# Nanobody design against UPF0102 protein DDZ75_00970

The target is UPF0102 protein DDZ75_00970 from the Patescibacteria group.

Target sequence: MAIQQEVGKLGEDIAVKYLKNKGYSIIDRNYWKKWGEIDIVAEKDGITHFVEVKSVSYVTPATGVTYKTPAFDPQDHMNTEKKHRLHKVIETYMYSKDVKSEYQVDLMLVYLEHETKTAKVDFIENIEL

Starting nanobody, numbered sequentially: QVQLQESGGGTVQPGGSLKLSCSAAPEGFSRYMTVGWFRQAPGQEREFVAGIILSLGLTYYADSVKGRFTISRDNAMNAVYLQMNSVKAEDTAVYYCAADEVVLNFEAAEEYDYWGQGTQVTVSS

Computed backbone of the complex, before any changes:
Amino acid sequence: MAIQQEVGKLGEDIAVKYLKNKGYSIIDRNYWKKWGEIDIVAEKDGITHFVEVKSVSYVTPATGVTYKTPAFDPQDHMNTEKKHRLHKVIETYMYSKDVKSEYQVDLMLVYLEHETKTAKVDFIENIEL
Amino acid sequence: QVQLQESGGGTVQPGGSLKLSCSAAPEGFSRYMTVGWFRQAPGQEREFVAGIILSLGLTYYADSVKGRFTISRDNAMNAVYLQMNSVKAEDTAVYYCAADEVVLNFEAAEEYDYWGQGTQVTVSS
């Protein structure tokens, strides 16, 4: 298995742990349709959160993978096509699951910091699609 | 639920070596677990020794053991090992294996839900 795929899976698992630690209930994971995918569906205080997870690896020099800090706007992690697909699949989800609550779309950036022995999360709530 | 069992503890002379094992029942470790070794000497708080993210093979060590101890896993994820080399008197402690599906702070014992019973390591002068 390529290390990037393993980092991606770990990143989603870290995201779920982070959300649970913050009092979210995890409703669904990896909801998939031919036109799009939702990484995590969570709920807190009556609000549905559709969470996109982006894993940013920080690994040892031996692997050559380098930590990259987001330059500025977190929404630059999703291109227009990805946003369109996410919007469509969220509409599909809300209809099929009869979601009546308010909702928002969030972005979670996940980093492994080897020197501090921690996983860091940058949780950017309520991004624009 | 996973059940952890440590083995391999005992008495060792300063400068010697000892290998601890941690097995997971009933089906071994999930490849997505993080496994840690912790130790506790009498009258002291439980402290982090070493950890491994099983899916990536990434390892972490407390500064006090770096270069002397090596954490590893078997290919089948049935066991995790702690190779203790160049042991010192201050390594005397009960050693615990701990695991969790996801760990945000690898040194924090409260992050781990699954714990073994512990195995005594005694470095005799």
């Amino acid at each position: 298995m390529a290390i990037q795929q393993e980092v991606g899976k770990l990143g989603e698992d870290i995201a779920v742990k982070y959300l649970k630690n913050k009092g979210y209930s995890i409703i669904d994971r990896n909801y998939w349709k031919k036109w799009g995918e939702i990484d995590i569906v969570a709920e807190k205080d009556g609000i549905t959160h559709f969470v996109e997870v982006k894993s940013v690896s920080y690994v040892t020099p031996a692997t050559g993978v380098t930590y990259k800090t987001p330059a500025f706007d977190p929404q630059d992690h999703m291109n227009t096509e990805k946003k369109h697909r996410l919007h469509k699949v969220i509409e599909t989800y809300m209809y099929s699951k009869d979601v009546k609550s308010e909702y928002q779309v969030d972005l979670m950036l996940v980093y492994l910091e080897h020197e501090t022995k921690t996983a860091k999360v940058d949780f950017i709530e309520n991004i624009e699609l | 639920q996973v059940q952890l069992q440590e083995s391999g503890g005992g008495t060792v002379q300063p400068g010697g070596s000892l290998k601890l094992s941690c097995s997971a029942a009933p089906e071994g470790f999930s490849r997505y677990m993080t496994v840690g070794w912790f130790r506790q000497a009498p009258g002291q708080e439980r402290e982090f020794v070493a950890g491994i993210i099983l899916s990536l093979g990434l390892t972490y060590y407390a500064d006090s053991v770096k270069g002397r101890f090596t954490i590893s896993r078997d290919n089948a994820m049935n066991a995790v090992y702690l190779q203790m080399n160049s042991v010192k008197a201050e390594d005397t402690a009960v050693y615990y294996c701990a695991a969790d599906e996801v760990v945000l702070n690898f040194e924090a014992a409260e992050e781990y839900d699954y714990w073994g019973q512990g195995t005594q390591v005694t470095v005799s002068s």

All structures and binding outcomes here come from computation, not measurement.

## CDR2 and its neighbouring loops

Step 1. Binder Y60 in CDR2 rests against target H114 and K117, and N105 in CDR3 against target T118. What consequence does Y60R/N105P have for binding?

Result: Predicted binding becomes weaker, and the starting design remains the incumbent. No reliable pose emerges. Arginine may be repelled by target K117, or proline may constrain the loop.

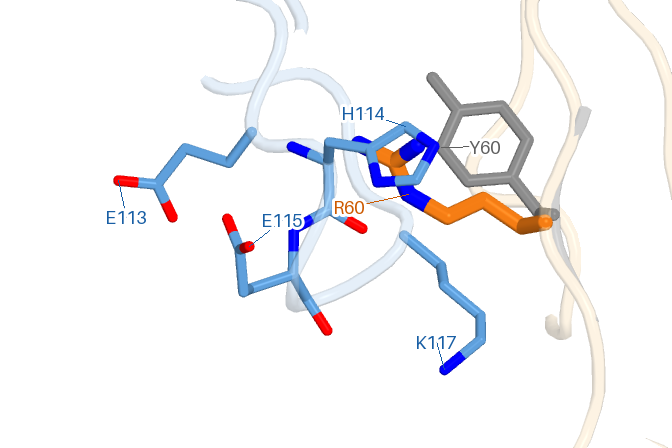
Y60R overlaid on the earlier pose near target H114 and K117, with old side chains gray, new ones orange and target residues blue. Here and below, any dashes link polar atoms that lie close in one sampled model; the text counts only contacts that most of the models share.

Step 2. In CDR2, I53 touches target L10, while L56 meets target I3, E6 and V7. Briefly: I53L/L56Y and binding?

Result: The pair is predicted to impair it and is dropped. The binder's placement becomes uncertain, perhaps because this largely nonpolar helix patch needs the original side-chain shapes.

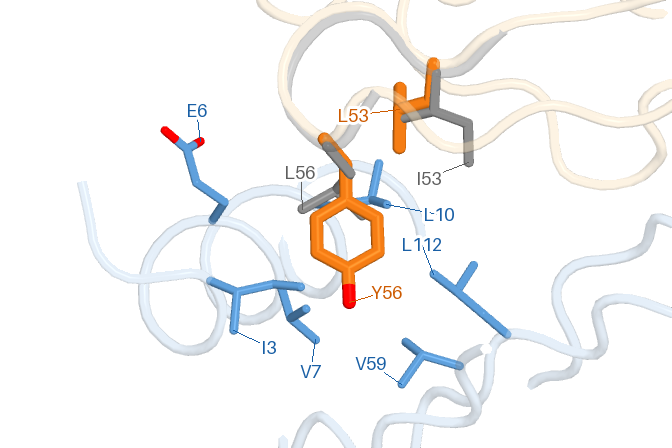
I53L/L56Y overlaid on the earlier pose near target I3, E6, V7 and L10.

Step 3. CDR1's R31 forms a salt bridge with target E6. CDR3's V102 lies against target D13, I14 and K17, with a backbone hydrogen bond to K17. Does R31N/V102Q disrupt association?

Result: Yes, modelled association suffers, so the incumbent stays. No dependable complex appears. Losing the charge pair or making a nonpolar contact polar could each be responsible.

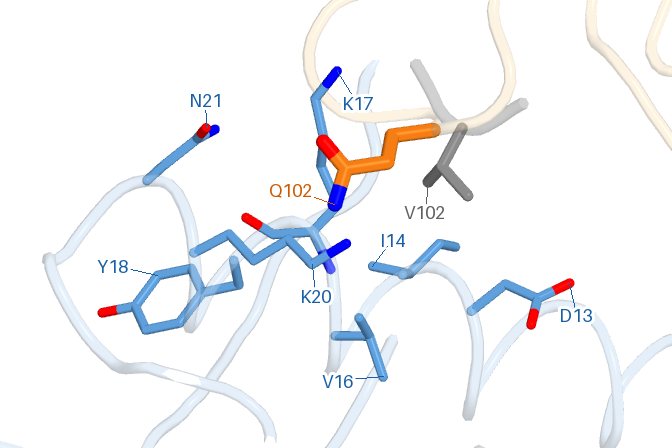
V102Q overlaid on the earlier pose near target D13, I14 and K17.

Step 4. Binder L56 covers target I3, E6 and V7. In CDR3, F106 touches target K117 and hydrogen-bonds with it, backbone to backbone. True or false: L56F/F106I makes a weaker binder.

Result: True, as predicted, and neither change is kept. The pose is unresolved. Phenylalanine may crowd the helix, or isoleucine may cover K117 less well than a ring.

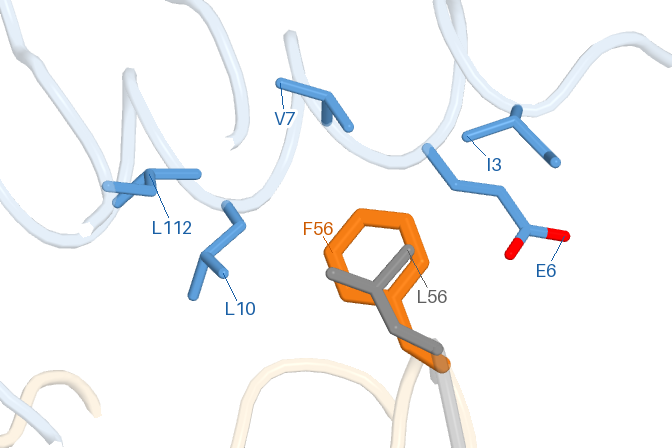
L56F beside target I3, E6, V7 and L10.

## CDR3 and the target helix

Step 5. Binder E101 in CDR3 has no lasting contact with the target. What consequence does E101R have for binding?

Result: Essentially none is predicted, and the incumbent stands. Arginine finds no steady partner either, which probably explains why reversing the charge matters so little here.

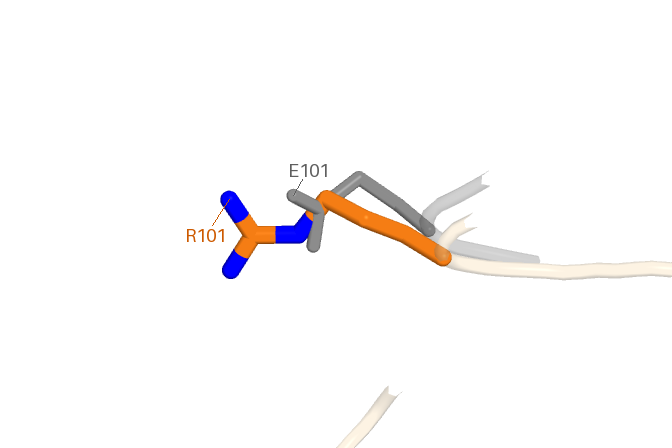
E101R, with no target residue close enough to draw.

Step 6. CDR3's L104 sits against target I14 and K17, and its backbone hydrogen-bonds with that of target A119. Briefly: L104W and binding?

Result: Computed binding is impaired, so leucine stays. The variant cannot be placed reliably. Tryptophan may be too bulky for a position wedged between helix and strand.

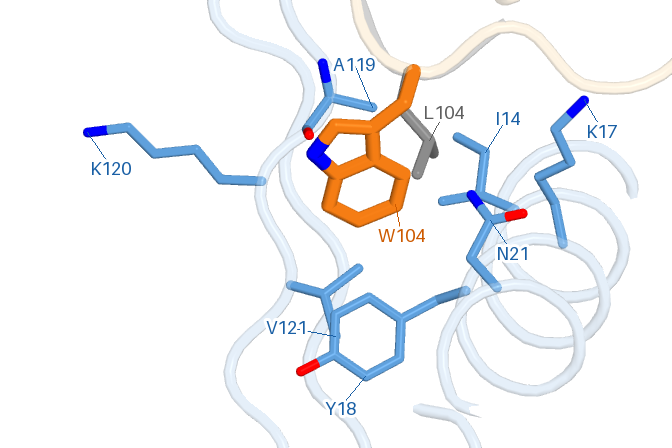
L104W overlaid on the earlier pose near target I14, K17 and A119.

## CDR1 and CDR2

Step 7. CDR2's S55 only grazes target E6, while L56 contacts target I3, E6 and V7. Does S55A/L56M disrupt association?

Result: Yes, in the prediction, and the pair is discarded. No clear pose is found. Flexible methionine may fit less snugly than leucine, though the lost serine hydroxyl could also matter.

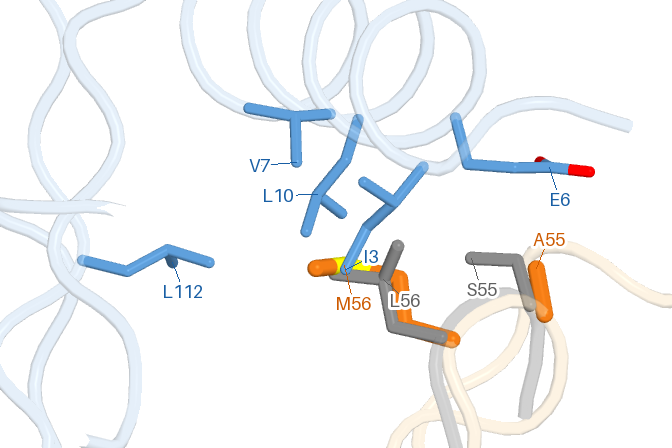
S55A/L56M overlaid on the earlier pose near target I3, E6 and V7.

Step 8. CDR1's Y32 leans on target K9. True or false: Y32R makes a weaker binder.

Result: False, predicted binding strengthens, and this variant becomes the incumbent. R32 forms a salt bridge with target D13. That attraction apparently outweighs the nearby positive charge of target R29.

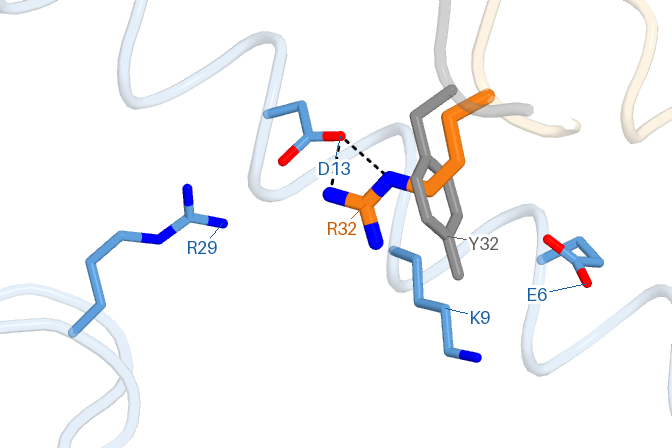
Y32R among target E6, K9, D13 and R29.

Step 9. CDR2's L58 touches target H114. What consequence does L58I have for binding?

Result: Binding is predicted to become stronger, and L58I joins Y32R in the incumbent. I58 now meets target V59 and L112, nonpolar partners that plausibly suit its branched shape. The gain comes despite the loss of a salt bridge between binder E111 and target K17.

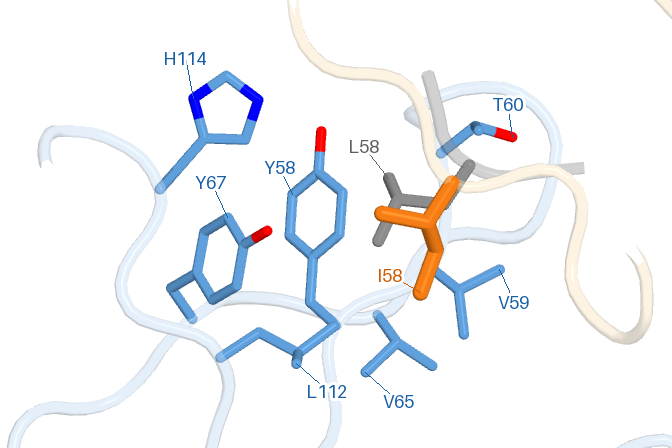
L58I near target V59, L112 and H114.

## The strand edge and flanking contacts

Step 10. In this incumbent, binder L104 touches target K17 and retains its backbone bond with target A119. Briefly: L104W and binding?

Result: It sharply impairs predicted binding and is dropped. The pose is again uncertain, suggesting that the changes carried forward make no extra room for tryptophan.

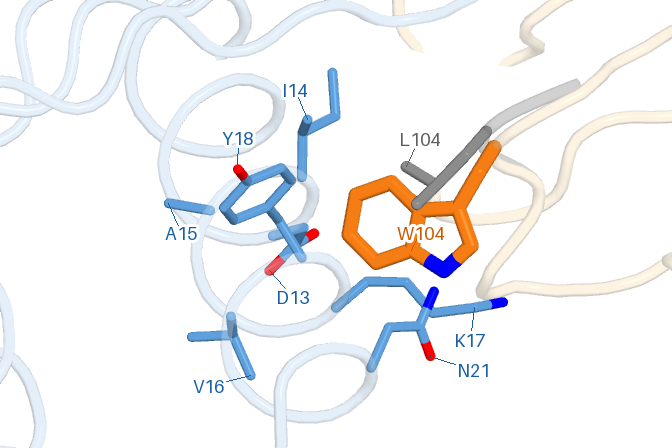
L104W overlaid on the earlier pose near target I14, K17 and Y18.

Step 11. Binder Y60 contacts target H114 and K117, while L104 contacts target K17 and A119. Does Y60L/L104M disrupt association?

Result: Yes, severely in the model, and the incumbent stays. No trustworthy pose remains. Both new residues are hydrophobic, so the aromatic ring at 60 or leucine's shape at 104 may supply something that hydrophobicity alone cannot.

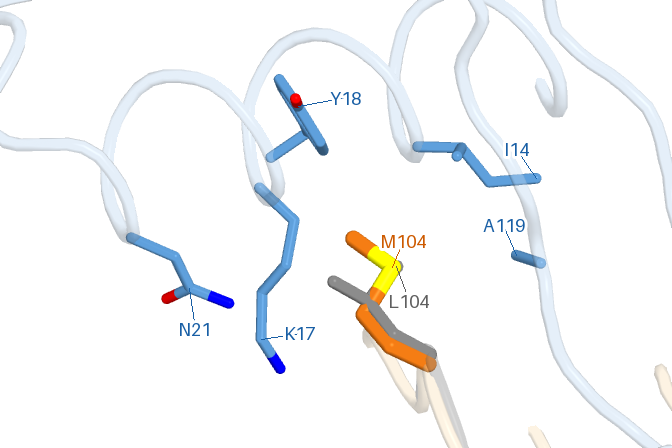
L104M overlaid on the earlier pose near target I14, K17 and A119.

Step 12. Binder L104 and F106 bond to the backbones of target A119 and K117, respectively. L104 also touches target K17, and F106 lies against target L112, K117 and T118. True or false: L104A/F106W makes a weaker binder.

Result: True, predicted binding is far weaker, and the pair is rejected. The complex is poorly defined. Alanine may leave a gap, or tryptophan may crowd the strand.

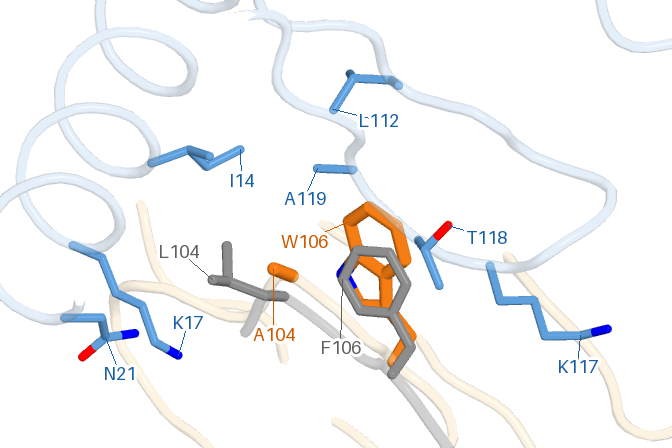
L104A/F106W near target K17, L112, K117 and A119.

Step 13. Binder L104 meets target K17 and A119, and N105 rests on target T118. What consequence does L104I/N105S have for binding?

Result: Computed binding becomes weaker, leaving the incumbent in place. I104 keeps the backbone bond and lies against target K17 and A119, but S105 only brushes target K117 and T118. The smaller serine may be the cost, though neither change is tested alone. Restoring binder E111's salt bridge with target K17 does not compensate.

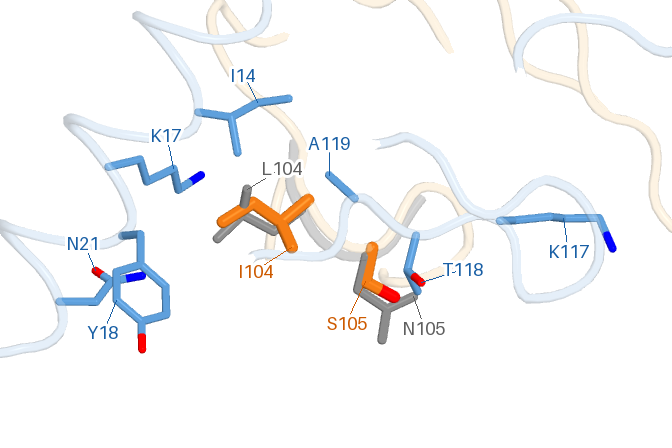
L104I/N105S near target K17, K117, T118 and A119.

Step 14. Binder L56 now touches target E6 and V7, and Y60 touches target H114 and K117. Briefly: L56F/Y60E and binding?

Result: Predicted binding is greatly impaired, and neither change survives. The binder has no convincing placement. Glutamate could in principle pair with K117, but losing the tyrosine ring or enlarging residue 56 may cost more.

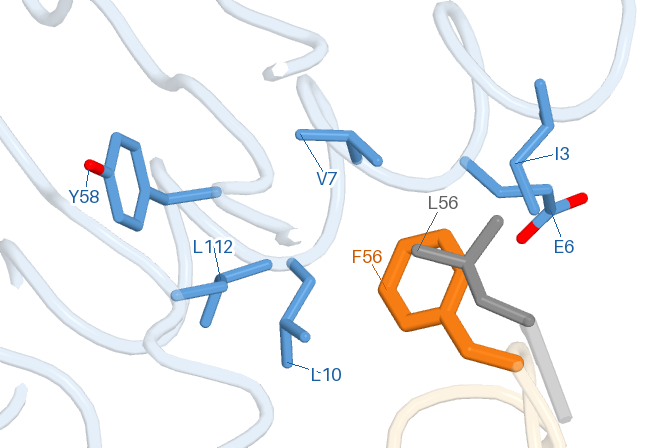
L56F beside target E6, V7 and L10.

Step 15. Binder R32 pairs with target D13, close to positively charged target K9 and R29. L56 contacts target E6 and V7. Does R32Y/L56A disrupt association?

Result: Yes, modelled association is much poorer, so the incumbent holds. No firm pose emerges. Tyrosine undoes the salt bridge from step 8, and alanine probably leaves the helix less covered.

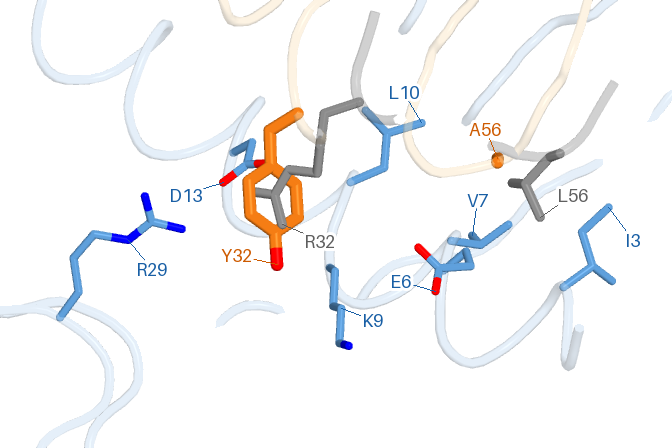
R32Y/L56A near target E6, V7, K9, D13 and R29.

Step 16. Binder N105 rests on target T118, while F106 spans target L112, K117 and T118 and bonds to K117's backbone. True or false: N105G/F106V makes a weaker binder.

Result: True, by a large predicted margin, and the pair is set aside. The pose is unreliable. Both changes remove contact surface, and glycine may loosen the segment that pairs with the target strand.

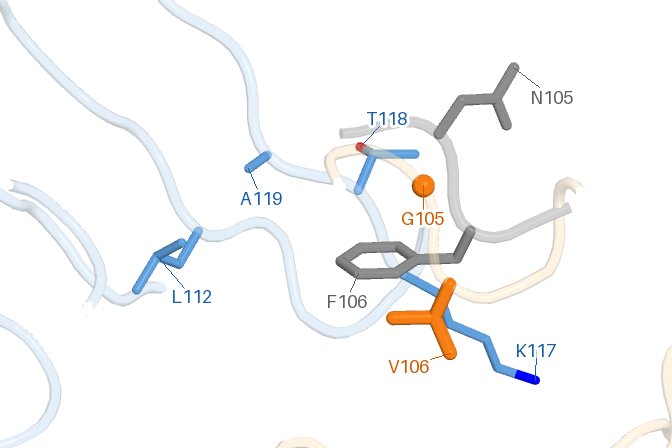
N105G/F106V near target L112, K117 and T118.

## The start of CDR3

Step 17. Neither binder D100 nor E101 touches the target consistently. What consequence does D100A/E101R have for binding?

Result: Predicted binding becomes stronger, and the incumbent takes both changes. A100 makes no steady contact, but R101 forms a salt bridge with target D13, near target R29. Removing two negative charges may also ease the approach to D13. E101R alone made little difference in step 5, so D100A or the intervening changes may enable the new bridge.

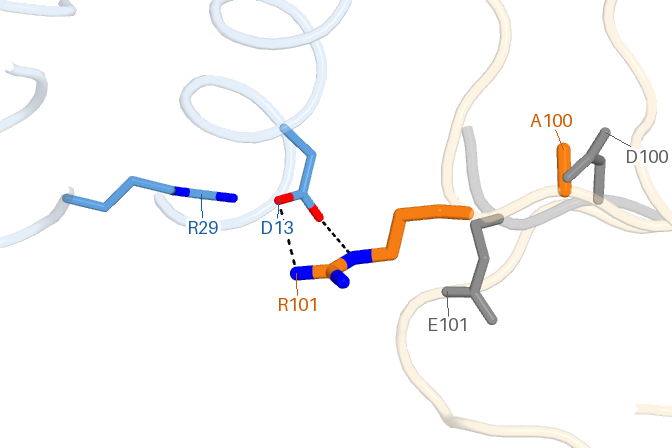
D100A/E101R near target D13 and R29.

Step 18. Binder V102 nestles against target D13, I14 and K17. Briefly: V102K and binding?

Result: Computed binding is badly impaired, so valine stays. No credible pose is found. Although D13 is close, lysine probably puts a long, charged side chain against nonpolar I14 and positive K17.

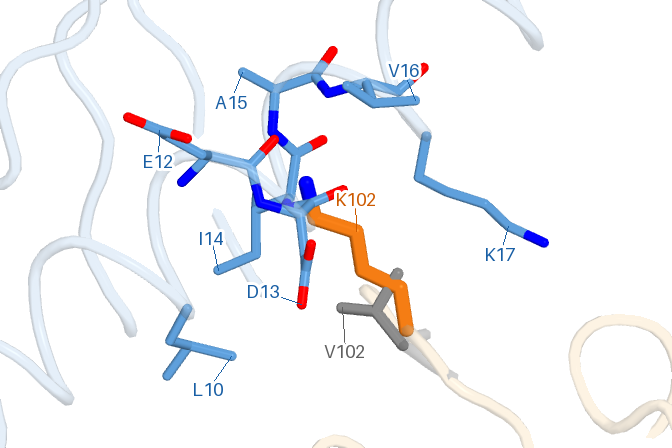
V102K overlaid on the earlier pose near target D13, I14 and K17.

## The whole interface

The best design carries Y32R/L58I/D100A/E101R. It is predicted to bind far better than the start, with a confidently modelled interface.

Final sequence: QVQLQESGGGTVQPGGSLKLSCSAAPEGFSRRMTVGWFRQAPGQEREFVAGIILSLGITYYADSVKGRFTISRDNAMNAVYLQMNSVKAEDTAVYYCAAARVVLNFEAAEEYDYWGQGTQVTVSS

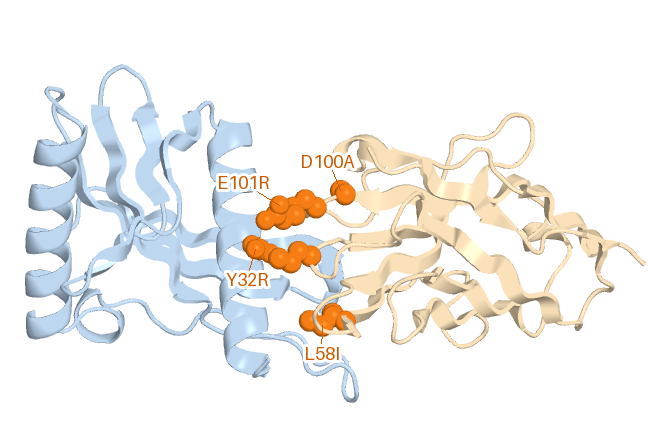
The final complex, with the target pale blue, the binder pale orange and changed side chains as orange spheres.

Along the target helix, the predictions favor arginines facing acidic residues: binder R31 at target E6, and R32 and R101 at target D13. Nonpolar contacts favor aliphatic side chains, with binder I53 at target L10, L56 at V7, I58 at L112, and V102 and L104 at I14 and K17.

At the target's strand edge, the favored design keeps backbone bonds from binder T59 to target H114, F106 to K117 and L104 to A119. Binder F48, Y60 and F106 surround target K117 with aromatic rings, binder E107 pairs with its charge, and binder N105 covers target T118.

The predictions argue against lysine at binder position 102 and tryptophan at 104. Every variant replacing L56, Y60, N105 or F106 also fares worse, but each carries a second change, so those individual preferences are less certain.